Side-chain replacements in a minibinder against a DUF1330 protein

The target was a DUF1330 domain-containing protein from Pseudomonadota.

Target sequence: MTQPAASSHAVIVMYDAPAELDAWMHGDHYREVLATPGVTGVRRYEVLDGPQACRKYLAVIETDDLDATLAWRDSEAGARSQQDANQRGVANRLGLTCRRIY

Starting binder sequence: SNNITEAEKKLAIATAEQLLQYMTPKQAIRHLKSQILDADGLEQYHQKKLKKGKDPKKRIAEIKEQRAKRRIAEYALALVEARKRAENQ

This is the structural model for those sequences.
């Protein structure tokens, strides 16, 4: 018996952002994220508690093709997407690349 | 100033060493390139706010900070790239 279907990998991004970005983030930005090669889902969390250096937000970007997802993120299109987010005020970004082990 | 200081070089060296303790050179390069993109984008964000006259002392300080972060990350990136090249020899 296995868990419900879940992706093999995830890219986890922690960051700060003004709340005014929520509509853009959940709309155009996550539409772009969901169109990224290999990506199967995105979930966004507001961090409620943590160490003093904790970022306000955390996103889990699930993928079944990590190499394709990372290649896109390393591409010119990925760089433009990241820079657009930063130009809107997304800050203190910390990215983690993860393999699912349960 | 756009010239990296000696204190910033020391921080860049420490940053590169710390990353390589916990990840491969390829992973560290990806991480550092992402930090450079972040610094560029945030500098542009604060420059736009400054041009609009919003809180100029804060914006000038933020721009200076992002430029320093870029310098540190670029220096660290060069160190990691050299390490990766040496490892592949």
């Amino acid at each position: 018996m296995t868990q419900p279907a879940a992706s093999s990998h995830a890219v986890i991004v922690m960051y700060d952002a003004p709340a005014e970005l929520d509509a853009w983030m959940h709309g155009d930005h996550y539409r772009e994220v969901l169109a990224t090669p290999g990506v199967t889902g995105v979930r966004r969390y507001e961090v409620l508690d943590g160490p003093q250096a904790c970022r306000k937000y955390l996103a889990v970007i699930e993928t079944d093709d990590l190499d394709a997802t990372l290649a896109w993120r390393d591409s010119e299109a990925g760089a433009r997407s990241q820079q657009d987010a930063n130009q809107r005020g997304v800050a203190n970004r910390l990215g983690l690349t993860c393999r699912r082990i349960y | 100033s756009n010239n990296i200081t000696e204190a910033e070089k020391k921080l860049a060296i420490a940053t590169a060493e710390q990353l390589l303790q916990y990840m491969t050179p390829k992973q560290a390069i990806r991480h550092l390139k992402s930090q450079i993109l972040d610094a560029d984008g945030l500098e542009q964000y604060h420059q736009k706010k400054l041009k609009k006259g919003k809180d100029p002392k804060k914006r000038i300080a933020e721009i200076k900070e992002q430029r320093a972060k870029r310098r540190i990350a670029e220096y660290a990136l060069a160190l990691v790239e050299a390490r990766k090249r040496a490892e592949n020899q």

All structures and all changes in binding were predicted by computation, and none was checked by experiment.

We begin with L37I, in the binder's second helix. Versus the starting design, this variant was predicted to bind about equally well. Leu37 had rested against the target's Ala79 and Gln82 and made a backbone hydrogen bond to its Asn86. Isoleucine kept that packing and reached Gln83 as well, but the hydrogen bond disappeared, so gain and loss may have cancelled. The starting design remained the parent, meaning the best design so far, on which the next variant was built.

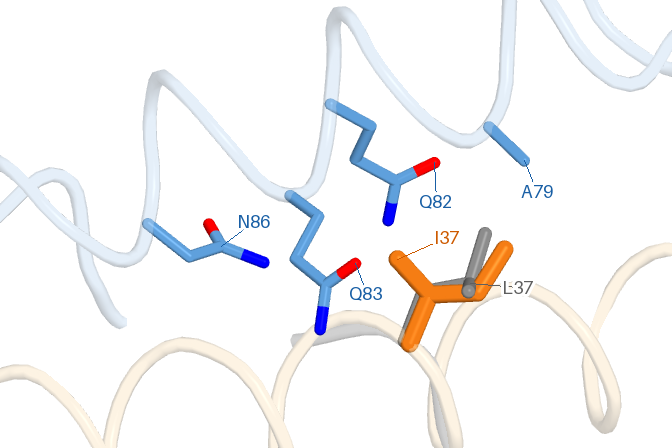
L37I, with the old side chain in gray, the new one in orange, and the target's Ala79, Gln82, Gln83 and Asn86 in blue. In every panel, a dashed line is a polar contact in that particular model; the text counts only contacts that most of the models share.

Given R67Q, in the binder's third helix, predicted binding stayed about level. Neither arginine nor glutamine made lasting contact with the target, which probably explains why removing the charge mattered so little. The parent kept Arg67.

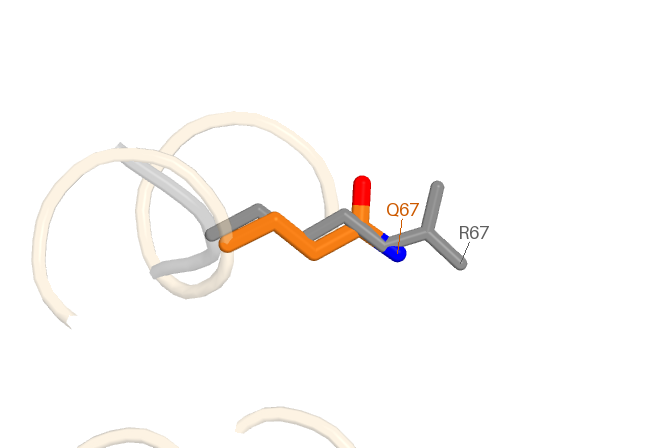
R67Q, with no target residue near enough to be drawn.

The S34H variant, back in the second helix, looked like a worse binder than the parent in the prediction. Ser34 had hydrogen-bonded to the target's Gln82 and Arg93. Histidine kept the backbone bond to Gln82 and leaned against that residue, but made neither side-chain bond. The binder's Asp38 also lost its packing against Arg93, and its Leu42 came away from the target's Gly89. The ring seemed a poor substitute for a small hydroxyl group, and serine stayed.

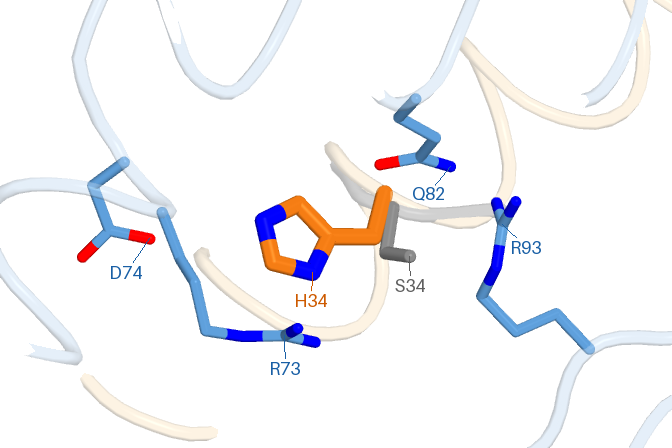
S34H beside the target's Arg73, Asp74, Gln82 and Arg93.

After K69L, in the third helix, computed binding was on par with that of the parent. Lys69 had only grazed the target's Asn92, and leucine found no stable partner. The binder's Asp38 again stopped packing against the target's Arg93, here at no evident cost. The replacement was not kept.

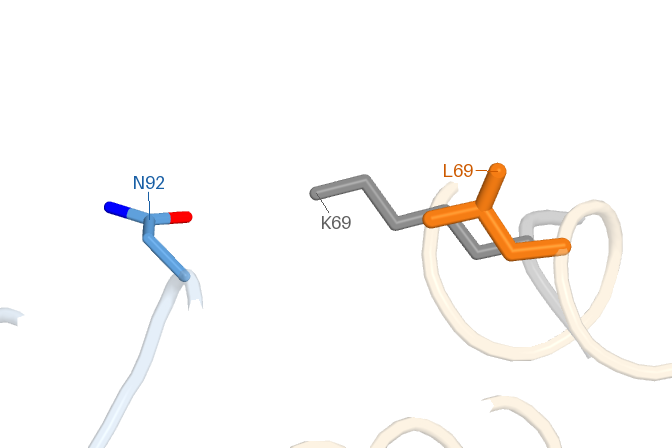
K69L near the target's Asn92.

Next came R30K, in the second helix, and the prediction was that it greatly reduced binding. Arg30 had lain against the target's Leu70 while forming a salt bridge with Asp74. With lysine, the binder could not be placed reliably on the target, so there were no new contacts to read. A positive charge alone was apparently insufficient, perhaps because lysine lacks the reach and the flat, hydrogen-bonding guanidinium group of arginine. The parent stood.

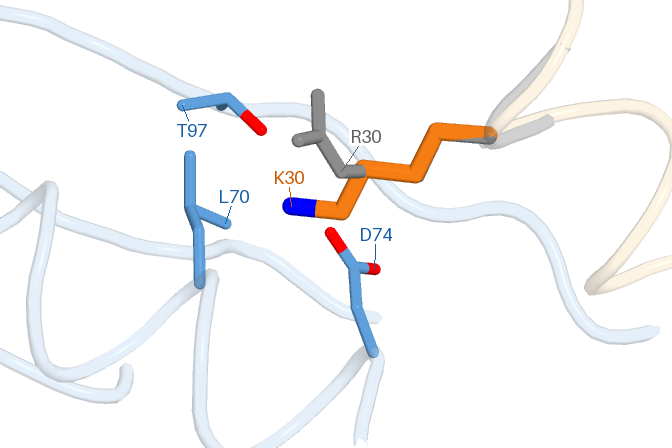
R30K laid onto the parent's pose, with the target's Leu70, Asp74 and Thr97.

Versus the parent, the R30W variant was predicted to be much the weaker binder. Tryptophan offers plenty of surface for a neighbor like the target's Leu70, but it cannot replace arginine's salt bridge to Asp74. No trustworthy arrangement of the complex emerged, so that explanation rested on chemistry alone. Arg30 was retained.

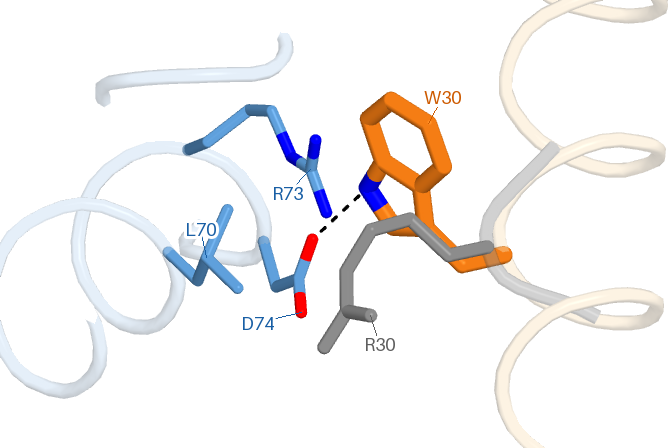
R30W with the target's Leu70, Arg73 and Asp74.

Given L42N, farther along the second helix, modelled binding rose. Leu42 had sat against Gly89 and Ala91 in a loop of the target. Asparagine instead hydrogen-bonded to the target's backbone at Asn86 and Val90, and packed against Asn86. Where a helix gives way to a loop, backbone groups are often left without partners, and a short amide can supply them. That plausibly suited this spot better than a hydrophobic contact did. The L42N variant became the parent.

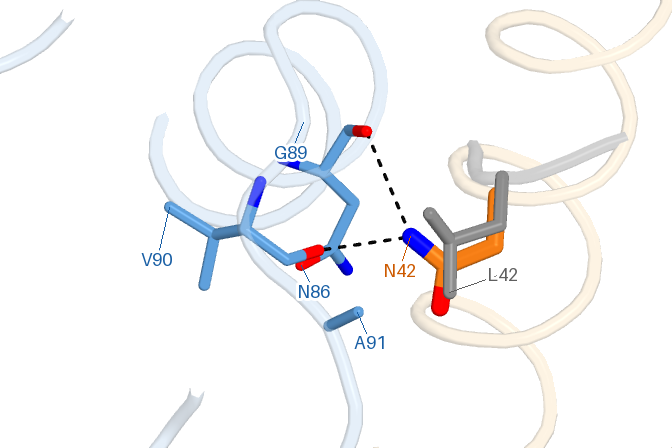
L42N among the target's Asn86, Gly89, Val90 and Ala91.

The S34K variant looked, as modelled, like a worse binder than this new parent. Like serine, lysine bonded to the target's Gln82, and it added a salt bridge to Asp74 and a hydrogen bond to the backbone of Arg73. However, the bond to the target's Arg93 was gone, and the binder's Arg30 no longer rested on Leu70. Lysine may have competed with Arg30 for the space around Asp74. As with histidine, a larger residue here came with losses nearby, and Ser34 stayed.

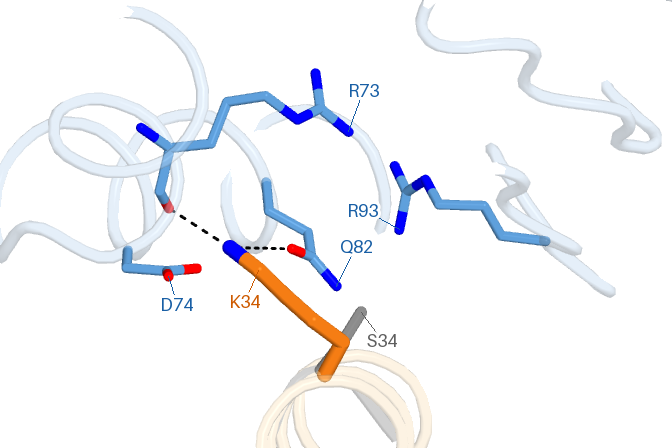
S34K with the target's Arg73, Asp74, Gln82 and Arg93.

After G41A, also in the second helix, predicted binding was far worse than that of the parent. Gly41 had only brushed the target's Gln83, Asn86 and Gln87, yet the alanine variant had no dependable bound position. Alanine normally favors a helix more than glycine does, so the likelier trouble was space: the two proteins may approach too closely here to admit even a methyl group. Glycine was kept.

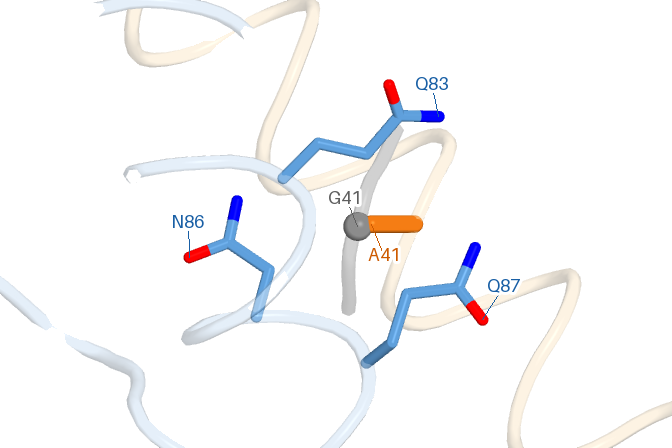
G41A facing the target's Gln83, Asn86 and Gln87.

For L37Q, the prediction was a large reduction in binding. Glutamine preserved leucine's packing against the target's Ala79 and Gln82 and added a hydrogen bond to the backbone of Ala79, while the binder's Asn42 gained contact with the target's Ala91. These contacts did not explain the result. One possibility is that partly burying a polar amide cost more in lost contact with water than the new bond repaid. The variant was set aside.

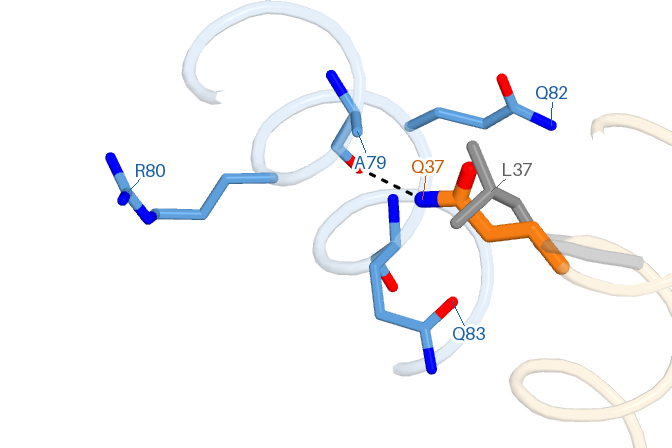
L37Q with the target's Ala79, Arg80, Gln82 and Gln83.

Versus the parent, the L37F variant was predicted to bind far more weakly. Leucine had fitted against the target's Ala79 and Gln82, whereas phenylalanine left the binder's placement uncertain. Being hydrophobic was evidently not enough, and the rigid ring may have been too bulky for the site. The parent was unchanged.

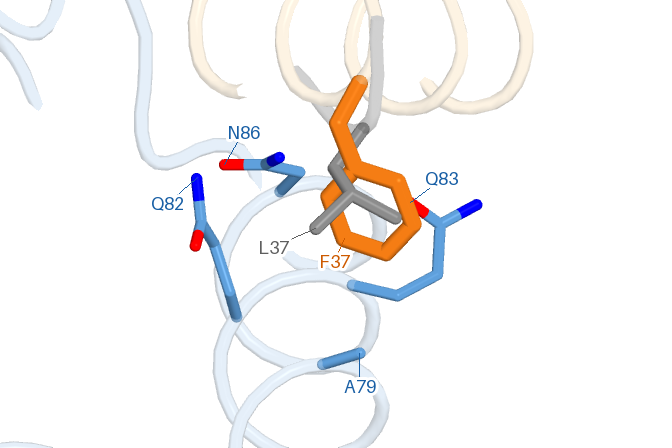
L37F with the target's Ala79, Gln82, Gln83 and Asn86.

Given R30Y, computed binding dropped steeply. Tyrosine packed against the target's Leu70 and Asp74, as arginine did in this parent, but the salt bridge vanished and the binder shifted on the target. The binder's Asn42 lost its hydrogen bonds to the target's backbone at Asn86 and Val90, and the binder's Gln44 lost its packing against the target's Gln87. Together with the lysine and tryptophan variants, this suggested that arginine's particular grip on Asp74 helped hold the whole helix in place. Arg30 stayed.

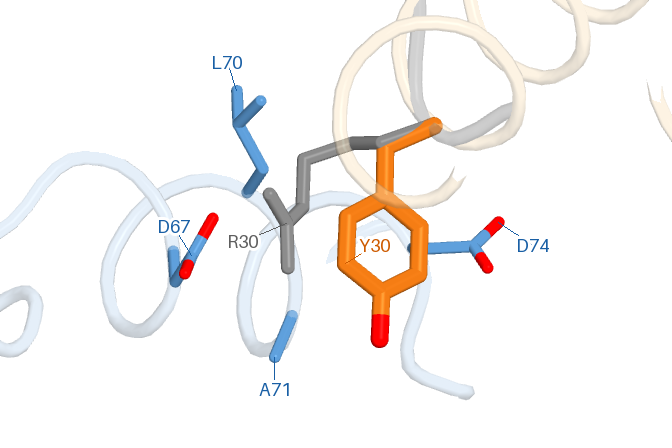
R30Y, with the parent laid onto the new pose, beside the target's Asp67, Leu70, Ala71 and Asp74.

The D38E variant, again in the second helix, looked like a worse binder than the parent in the prediction. Asp38 had hydrogen-bonded to the target's Gln82 and Asn86 while resting against Asn86 and Arg93. Glutamate, one carbon longer, still touched Asn86 but turned to the target's loop, packing against Ala91, bonding to the backbone of Asn92 and forming a salt bridge with Arg93. The binder's Asn42 also picked up Ala91. Against these gains, both original hydrogen bonds were lost, and the binder's Arg30 came close to the target's Arg73, another positive charge. Those costs may have outweighed the new contacts, and aspartate was kept.

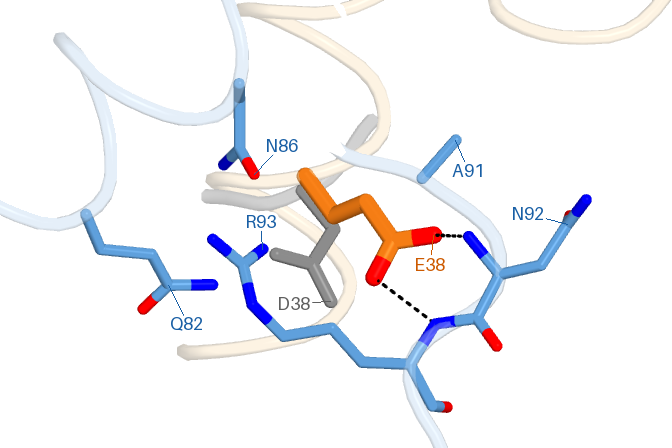
D38E with the target's Gln82, Asn86, Ala91, Asn92 and Arg93.

After L37I, made this time with Asn42 present, predicted binding was better than that of the parent. As before, isoleucine kept leucine's packing against the target's Ala79 and Gln82 and extended the contact to Gln83. In this parent, though, Leu37 already lacked its backbone hydrogen bond to the target's Asn86, so the extra packing may have come without a sacrifice. A replacement that was neutral in one setting had helped in another, and the design carrying both Ile37 and Asn42 became the parent.

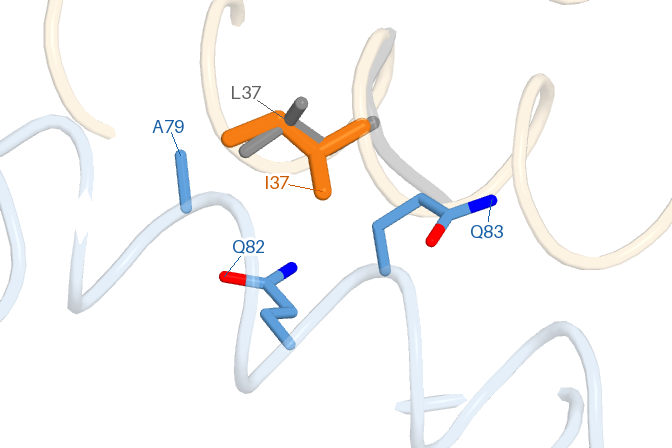
L37I with the target's Ala79, Gln82 and Gln83.

Next came D38A, which was computed to reduce binding greatly. In this parent, Asp38 hydrogen-bonded to the target's Gln82 and Asn86, lay against Asn86 and Arg93, and formed a salt bridge with Arg93. With alanine, no reliable complex emerged. A methyl group can supply none of those side-chain bonds, so the carboxylate was probably a central link between the binder and the target's helix and loop. Asp38 stayed.

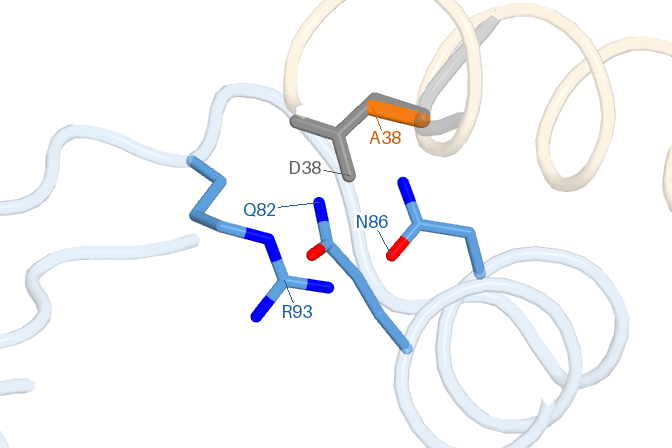
D38A laid onto the parent's pose, with the target's Gln82, Asn86 and Arg93.

Versus the parent, the I37Y variant was predicted to be a far weaker binder. Isoleucine had nestled against the target's Ala79, Gln82 and Gln83, whereas tyrosine kept only Ala79. New packing between the binder's Lys48 and the target's Gln87 apparently did not compensate. As with phenylalanine, an aromatic ring seemed to fit poorly here, and Ile37 was retained.

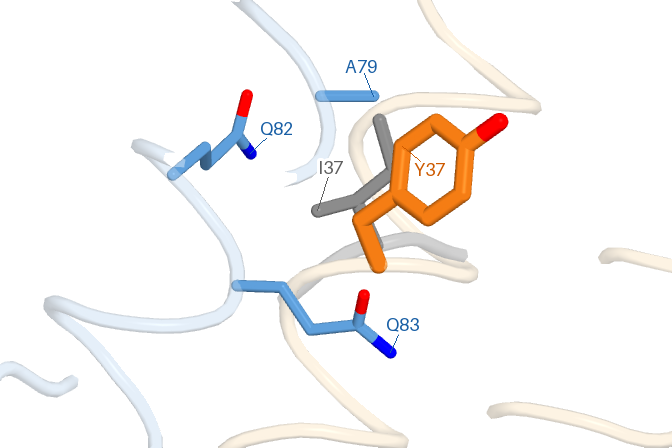
I37Y with the target's Ala79, Gln82 and Gln83.

The best design overall therefore carried L37I and L42N, and it was predicted to bind far better than the starting design, with a confidently modelled interface.

Final binder sequence: SNNITEAEKKLAIATAEQLLQYMTPKQAIRHLKSQIIDADGNEQYHQKKLKKGKDPKKRIAEIKEQRAKRRIAEYALALVEARKRAENQ

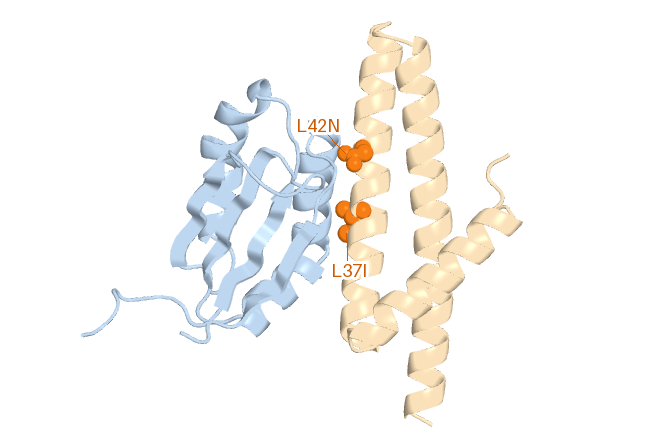
The whole final complex, with the target in pale blue, the binder in pale orange, and the side chains introduced by L37I and L42N as orange spheres.

So what did this target want from a binder? The predictions favored an interface carried by the binder's second helix, while replacements at 67 and 69 in the third made little difference. They favored arginine at 30, paired with the target's Asp74, and a small hydrogen-bonding serine at 34, facing its Gln82. Position 37 did best with a medium-sized aliphatic side chain, particularly isoleucine once Asn42 was present. The short carboxylate of aspartate was preferred at 38, linking the target's Gln82, Asn86 and Arg93, along with glycine at 41 and asparagine at 42 to bond to the target's backbone. The binder's Gln44 and Tyr45 also made contact, but were never varied.

The predictions argued against lysine or aromatic rings at 30, larger residues at 34, rings or a polar amide at 37, lengthening or removing the acid at 38, and even a methyl group at 41. Keeping a charge or adding contacts was not enough to preserve predicted binding: the size and shape of each side chain seemed to matter as well.